The target was nucleoside 2-deoxyribosyltransferase.

Target sequence: MKIFKIYVCSPYSVFKDDKKKAREVAIKALAEANEYFNGDEKYELFSPVLNNSAYRNLSYPEVMAICLKQLDSCGAIFVPSEKTCDPDITQNSKGILMEMNHALINGYAIYDPGALFGAIEI

Starting antibody Fv, with each chain numbered sequentially: VH: EVQLVQSGAEVKKPGSSVKVSCKASGGLIETLALSWVRQAPGQGLEWMGAIVLLDSTTNYAQKFQGRVTITADESTSTAYMELSSLRSEDTAVYYCARLLLITGAMDYWGQGTLVTVSS VL: NFMLTQPHSVSESPGKTVTISCTRSSGDITSNPVQWYQQRPGSAPTTVIYENSKRPSGVPDRFSGSIDSSSNSASLTISGLKTEDEADYYCQSNDSREKQRVFGGGTKLTVL

Every structure and every effect on binding described here was predicted by computer, and none was measured.

The first mutant, light-chain S31Y+K99L, came out far behind the starting design in the prediction. Ser31 had rested against target Phe4, and Lys99 against target Asn106 and Tyr108. The mutant could not be placed reliably on the target, so its contacts offered no explanation, and the starting design remained the current lead.

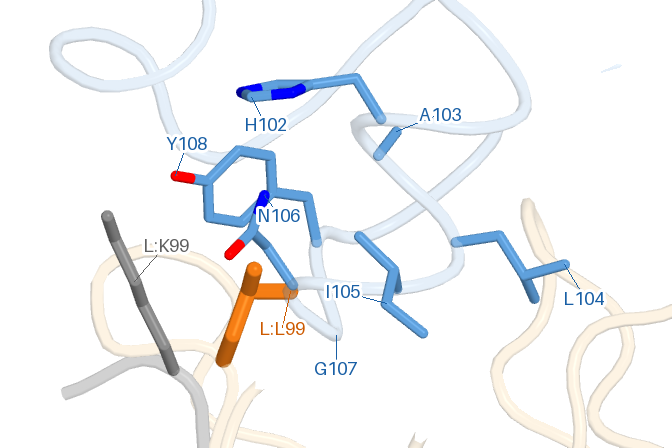
Light-chain K99L laid onto the starting pose beside target residues His102 to Tyr108, with the old side chain gray, the new one orange and the target blue. In every panel, a dashed line is a polar contact in that particular model; the text counts only contacts that most of the models share.

Heavy-chain N59R + light-chain N94L was a much poorer predicted binder than the current lead. The two asparagines had hydrogen-bonded to the target backbone, at Ile105 and Gly107 respectively. No dependable binding geometry emerged for the mutant, but leucine has no polar side-chain group, and arginine may have been too long to replace a short amide.

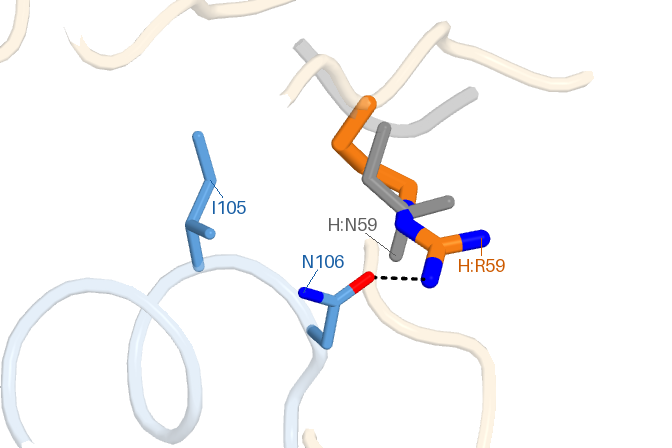
Heavy-chain N59R with target Ile105 and Asn106.

Light-chain K99R outperformed the starting design in silico and became the current lead. Arg99 kept the contacts with target Asn106 and Tyr108, added a hydrogen bond to Tyr108 and reached Asp72. Its broad, positively charged guanidinium group probably suited this acidic and aromatic patch, outweighing the loss of light-chain contacts with target Phe4.

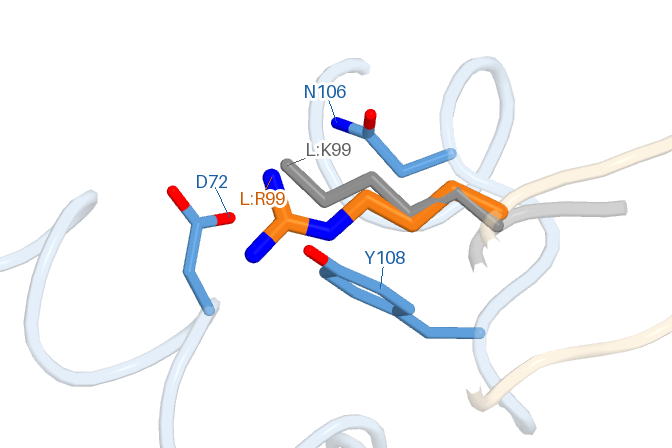
Light-chain K99R with target Asp72, Asn106 and Tyr108.

For light-chain P56L+R99G, the predicted effect was strongly negative. Pro56 had lain against target Ile122, and glycine left no side chain to take over the contacts of Arg99. Both mutations could also have loosened their loops, although the modelled complex was too uncertain to show this.

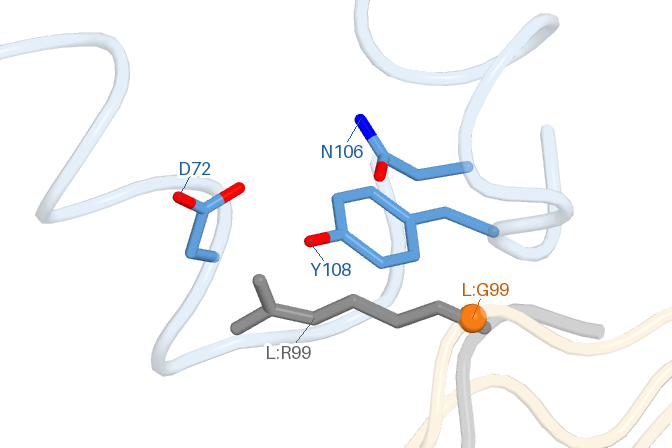
Light-chain R99G with target Asp72, Asn106 and Tyr108.

Light-chain R97Q+R99A came out about level with the current lead in the prediction and was not kept. Ala99 retained only the contact with target Asn106, while Gln97 removed a positive charge from beside target Lys2. Light-chain Asn32 also gained a hydrogen bond to the backbone of target Gly107. These changes may have offset one another; in this combination, at least, Arg99 was dispensable.

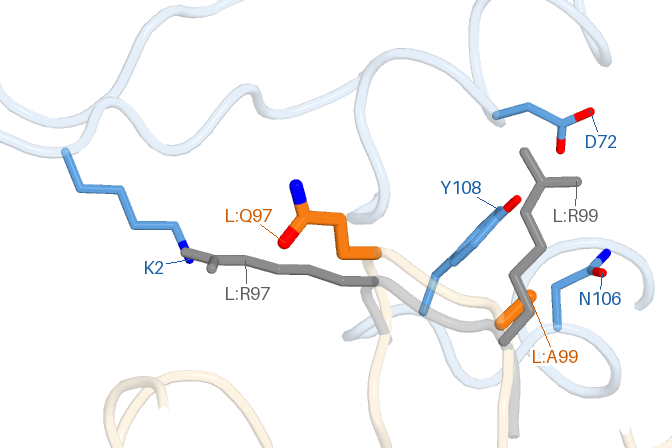
Light-chain R97Q+R99A with target Lys2, Asp72, Asn106 and Tyr108.

Heavy-chain L54F+I102L underperformed in silico. Position 54 made no lasting contact with either side chain. Ile102, however, had nestled among target Met100, Ile110, Asp112 and Phe117, and Leu102 kept only Asp112. Moving the branch point of the side chain may have spoiled its hydrophobic fit, although I102L was not tested alone.

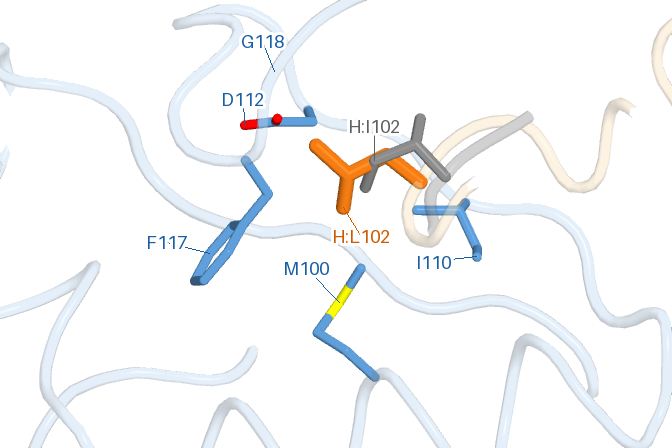
Heavy-chain I102L with target Met100, Ile110, Asp112, Phe117 and Gly118.

The single mutation light-chain R99Y gave a far poorer predicted binder, with no reliable position on the target. Tyrosine lacked the positive charge that arginine had presented to target Asp72. Since alanine had been tolerated alongside R97Q, the rigid, bulky ring may have been a further problem.

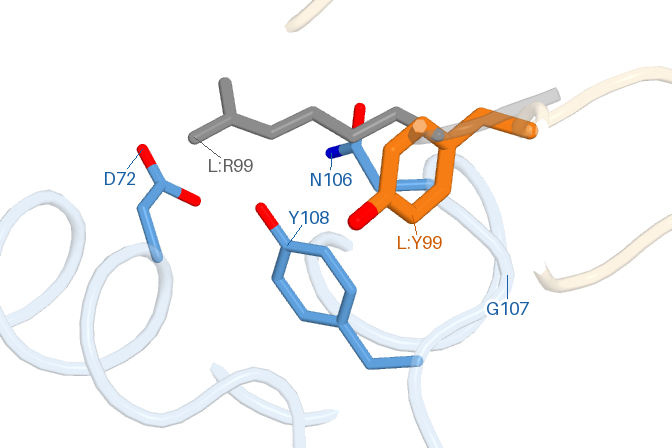
Light-chain R99Y with target Asp72, Asn106, Gly107 and Tyr108.

Heavy-chain T57V + light-chain R99Y fell far behind the current lead in the prediction. Thr57 had only grazed target Ile105, and the similarly sized, nonpolar valine did not rescue the tyrosine mutant. The complex was again too uncertain for new contacts to be read.

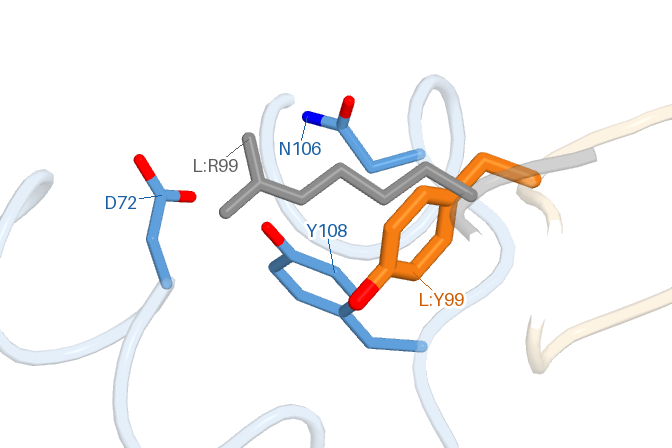
Light-chain R99Y with target Asp72, Asn106 and Tyr108.

The predicted effect of heavy-chain L100Y+L101E was negative. Leu100 had contacted target Ile120 and Ile122, whereas Tyr100 hydrogen-bonded to the backbone of target Gly118. Leu101 had covered target Met100, Phe117 and Ile120, of which Glu101 kept only Phe117, and neighbouring heavy-chain Ile102 lost contacts too. Placing a carboxylate against this nonpolar surface was a plausible cost.

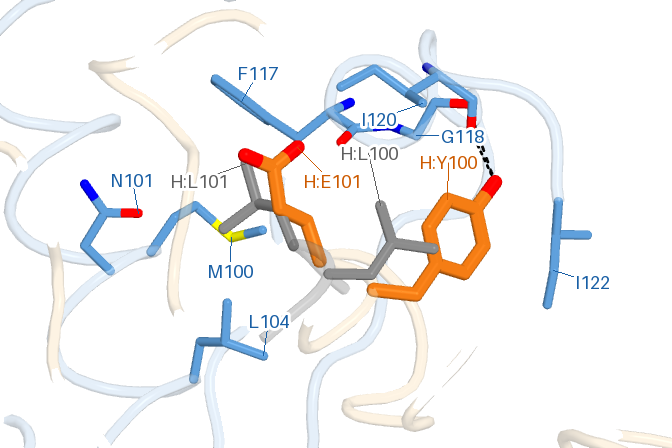
Heavy-chain L100Y+L101E with target residues including Met100, Phe117, Gly118, Ile120 and Ile122.

Light-chain S96A+R99N underperformed by a wide margin in silico. Ala96 still touched target Tyr108 but lacked the hydroxyl that had bonded to the backbone of target Gly107. Asn99 reached only target Asn106. Ala99 had been equally limited without a net penalty, so the difference may have lain in the missing serine or in the repulsion that remained at light-chain Arg97.

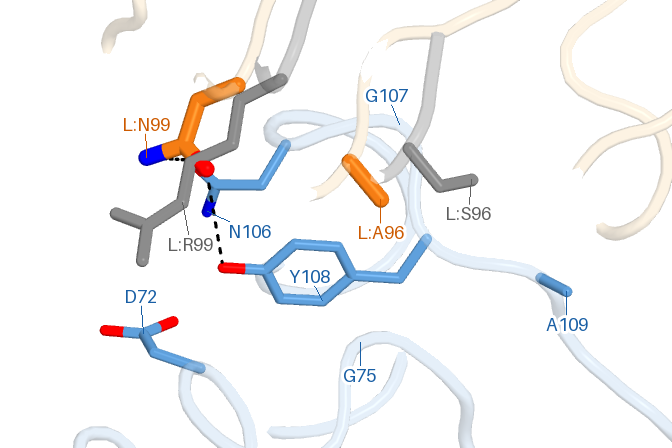
Light-chain S96A+R99N with target Asp72, Gly75 and Asn106 to Ala109.

Heavy-chain L28N+L100S came out ahead in the prediction and joined light-chain K99R in the current lead. Leu28 had lacked a consistent partner, but Asn28 hydrogen-bonded to the backbone of target Ile120. Ser100 exchanged the leucine's nonpolar contacts for a hydrogen bond to target Glu121, which also formed a salt bridge with heavy-chain Arg98. This polar network apparently outweighed the packing lost at target Met100, Ile110 and Phe117, though neither mutation could be credited separately.

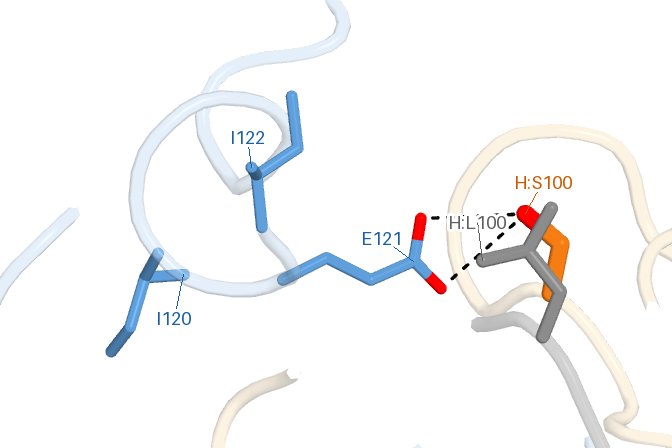
Heavy-chain L100S with target Ile120, Glu121 and Ile122.

Heavy-chain S100N + light-chain R97D was a poorer predicted binder than this new lead. Asn100 lost the hydrogen bond to target Glu121 and merely brushed Leu104, while heavy-chain Asn28 and Leu101 lost their bonds to target Ile120 and Glu121. Asp97 had a charge complementary to target Lys2 but scarcely reached it, and so probably offered little compensation.

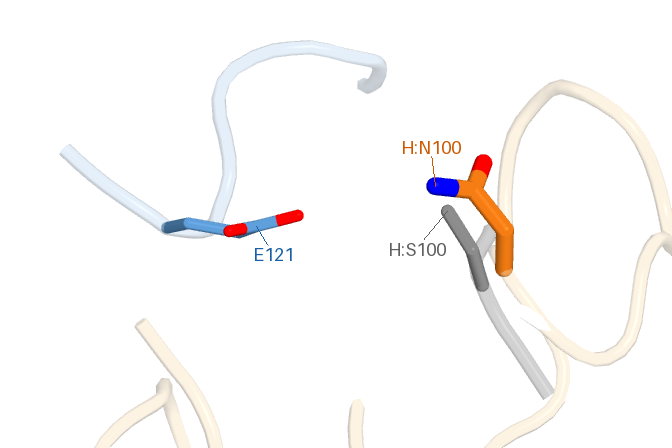
Heavy-chain S100N with target Glu121.

With heavy-chain T57D + light-chain R97E, the predicted effect was positive, and both mutations entered the current lead. Where Thr57 had skimmed target Ile105, Asp57 settled against it and hydrogen-bonded to target His102. Glu97 turned the repulsion with target Lys2 into a salt bridge, perhaps because it was one methylene group longer than aspartate. Either mutation, or both, could have supplied the gain.

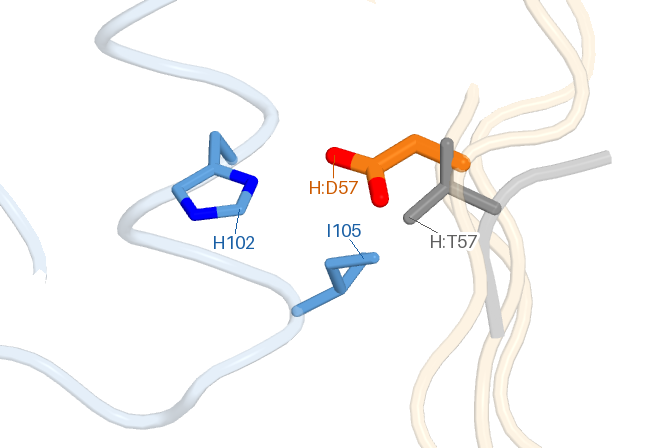
Heavy-chain T57D with target His102 and Ile105.

Heavy-chain D57N+R98N came out behind in the prediction. Asn57 preserved the aspartate's contacts with target His102 and Ile105. Asn98, by contrast, could not replace the salt bridge to target Glu121, and heavy-chain Asn28 and Thr31 lost contacts with the same stretch. The arginine therefore seemed the more costly loss.

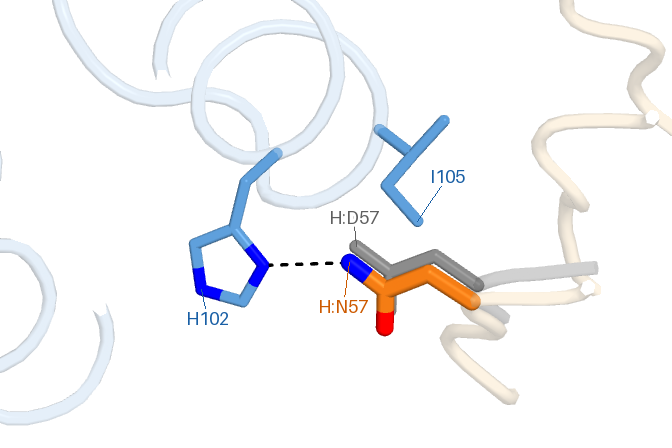
Heavy-chain D57N with target His102 and Ile105.

Heavy-chain D55F+N59L greatly underperformed the current lead in silico. Asp55 had hardly met target Met98, whereas Phe55 lay against Lys94, Leu97 and Met98. Leu59 stayed beside target Ile105 and Asn106 but gave up the hydrogen bond to the Ile105 backbone, and light-chain Asn94 lost its bond to target Gly107. The added nonpolar contact apparently could not make up for these backbone anchors.

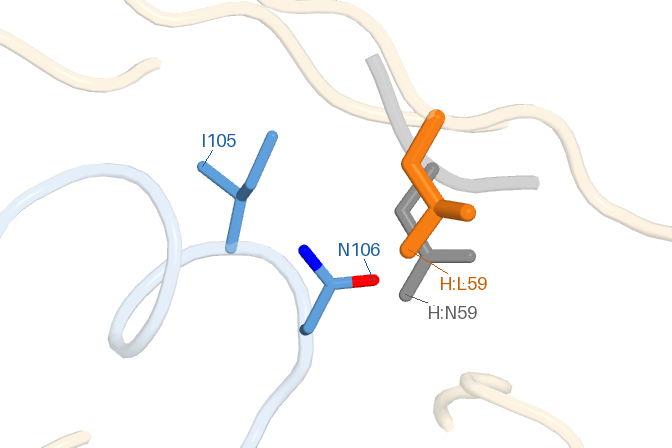
Heavy-chain N59L with target Ile105 and Asn106.

Heavy-chain S100D+I102R left predicted binding essentially unchanged and was not carried forward. Asp100 rested on target Ile120 instead of bonding to Glu121, and heavy-chain Asn28 lost its hydrogen bond. Ile102 had touched target Gly118 and Ile122, while Arg102 stretched along Ala115, Phe117 and Gly118. With heavy-chain Leu101 also regaining target Asn101 and Phe117, new packing may have balanced the lost polar contacts.

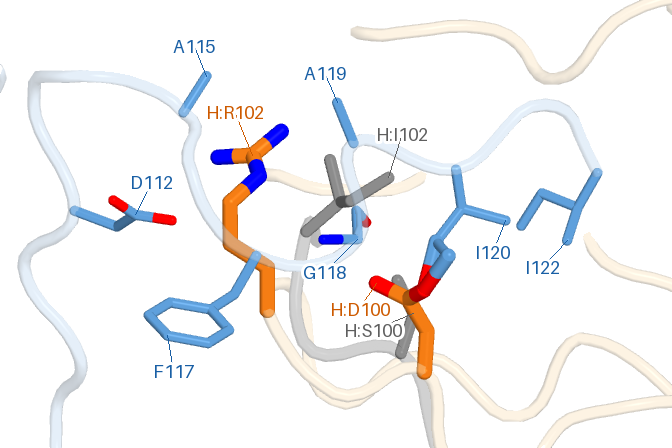
Heavy-chain S100D+I102R with target residues including Ala115, Phe117, Gly118, Ile120 and Ile122.

The best design overall combined heavy-chain L28N+T57D+L100S with light-chain R97E+K99R. It was a far better predicted binder than the starting design, and its interface was modelled with confidence.

Final sequence: VH: EVQLVQSGAEVKKPGSSVKVSCKASGGNIETLALSWVRQAPGQGLEWMGAIVLLDSDTNYAQKFQGRVTITADESTSTAYMELSSLRSEDTAVYYCARLSLITGAMDYWGQGTLVTVSS VL: NFMLTQPHSVSESPGKTVTISCTRSSGDITSNPVQWYQQRPGSAPTTVIYENSKRPSGVPDRFSGSIDSSSNSASLTISGLKTEDEADYYCQSNDSEERQRVFGGGTKLTVL

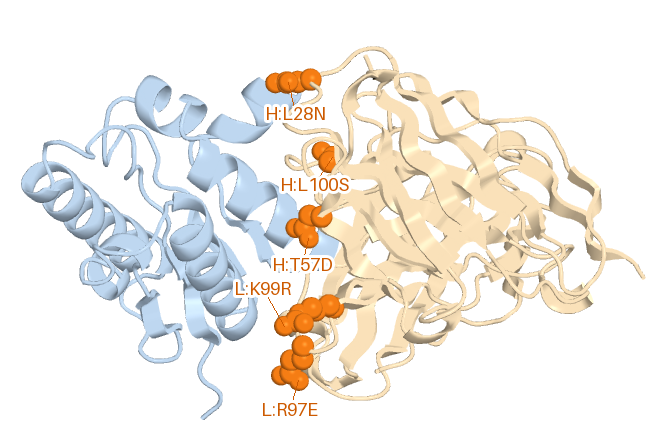
The whole final complex, with the target pale blue, the binder pale orange and the side chains that differ from the start as orange spheres.

Taken together, the predictions favored a binder that held the target backbone from Leu104 to Gly107 through hydrogen-bonding side chains: heavy-chain Asn59 and light-chain Asn94, Ser96 and Arg101. Beside these, nonpolar heavy-chain Ala50, Val52, Leu99 and Leu101 covered target Met100, Leu104 and Ile105.

Around that core, they favored complementary charges and polar groups of suitable reach. On the light chain, this meant arginine at 99 for target Asp72 and Tyr108, the only gain traced to a single mutation, and glutamate at 97 for target Lys2. On the heavy chain, it meant Asp57 for target His102, Arg98 and a small serine at 100 for target Glu121, and Asn28 for the backbone of target Ile120.

The changes to avoid, judged mostly from paired mutations, were nonpolar replacements for the backbone anchors, a negative charge at heavy-chain 101, removal of heavy-chain Arg98, and tyrosine at light-chain 99. In these predictions, extra hydrophobic bulk was generally a poor exchange for a well-placed polar group.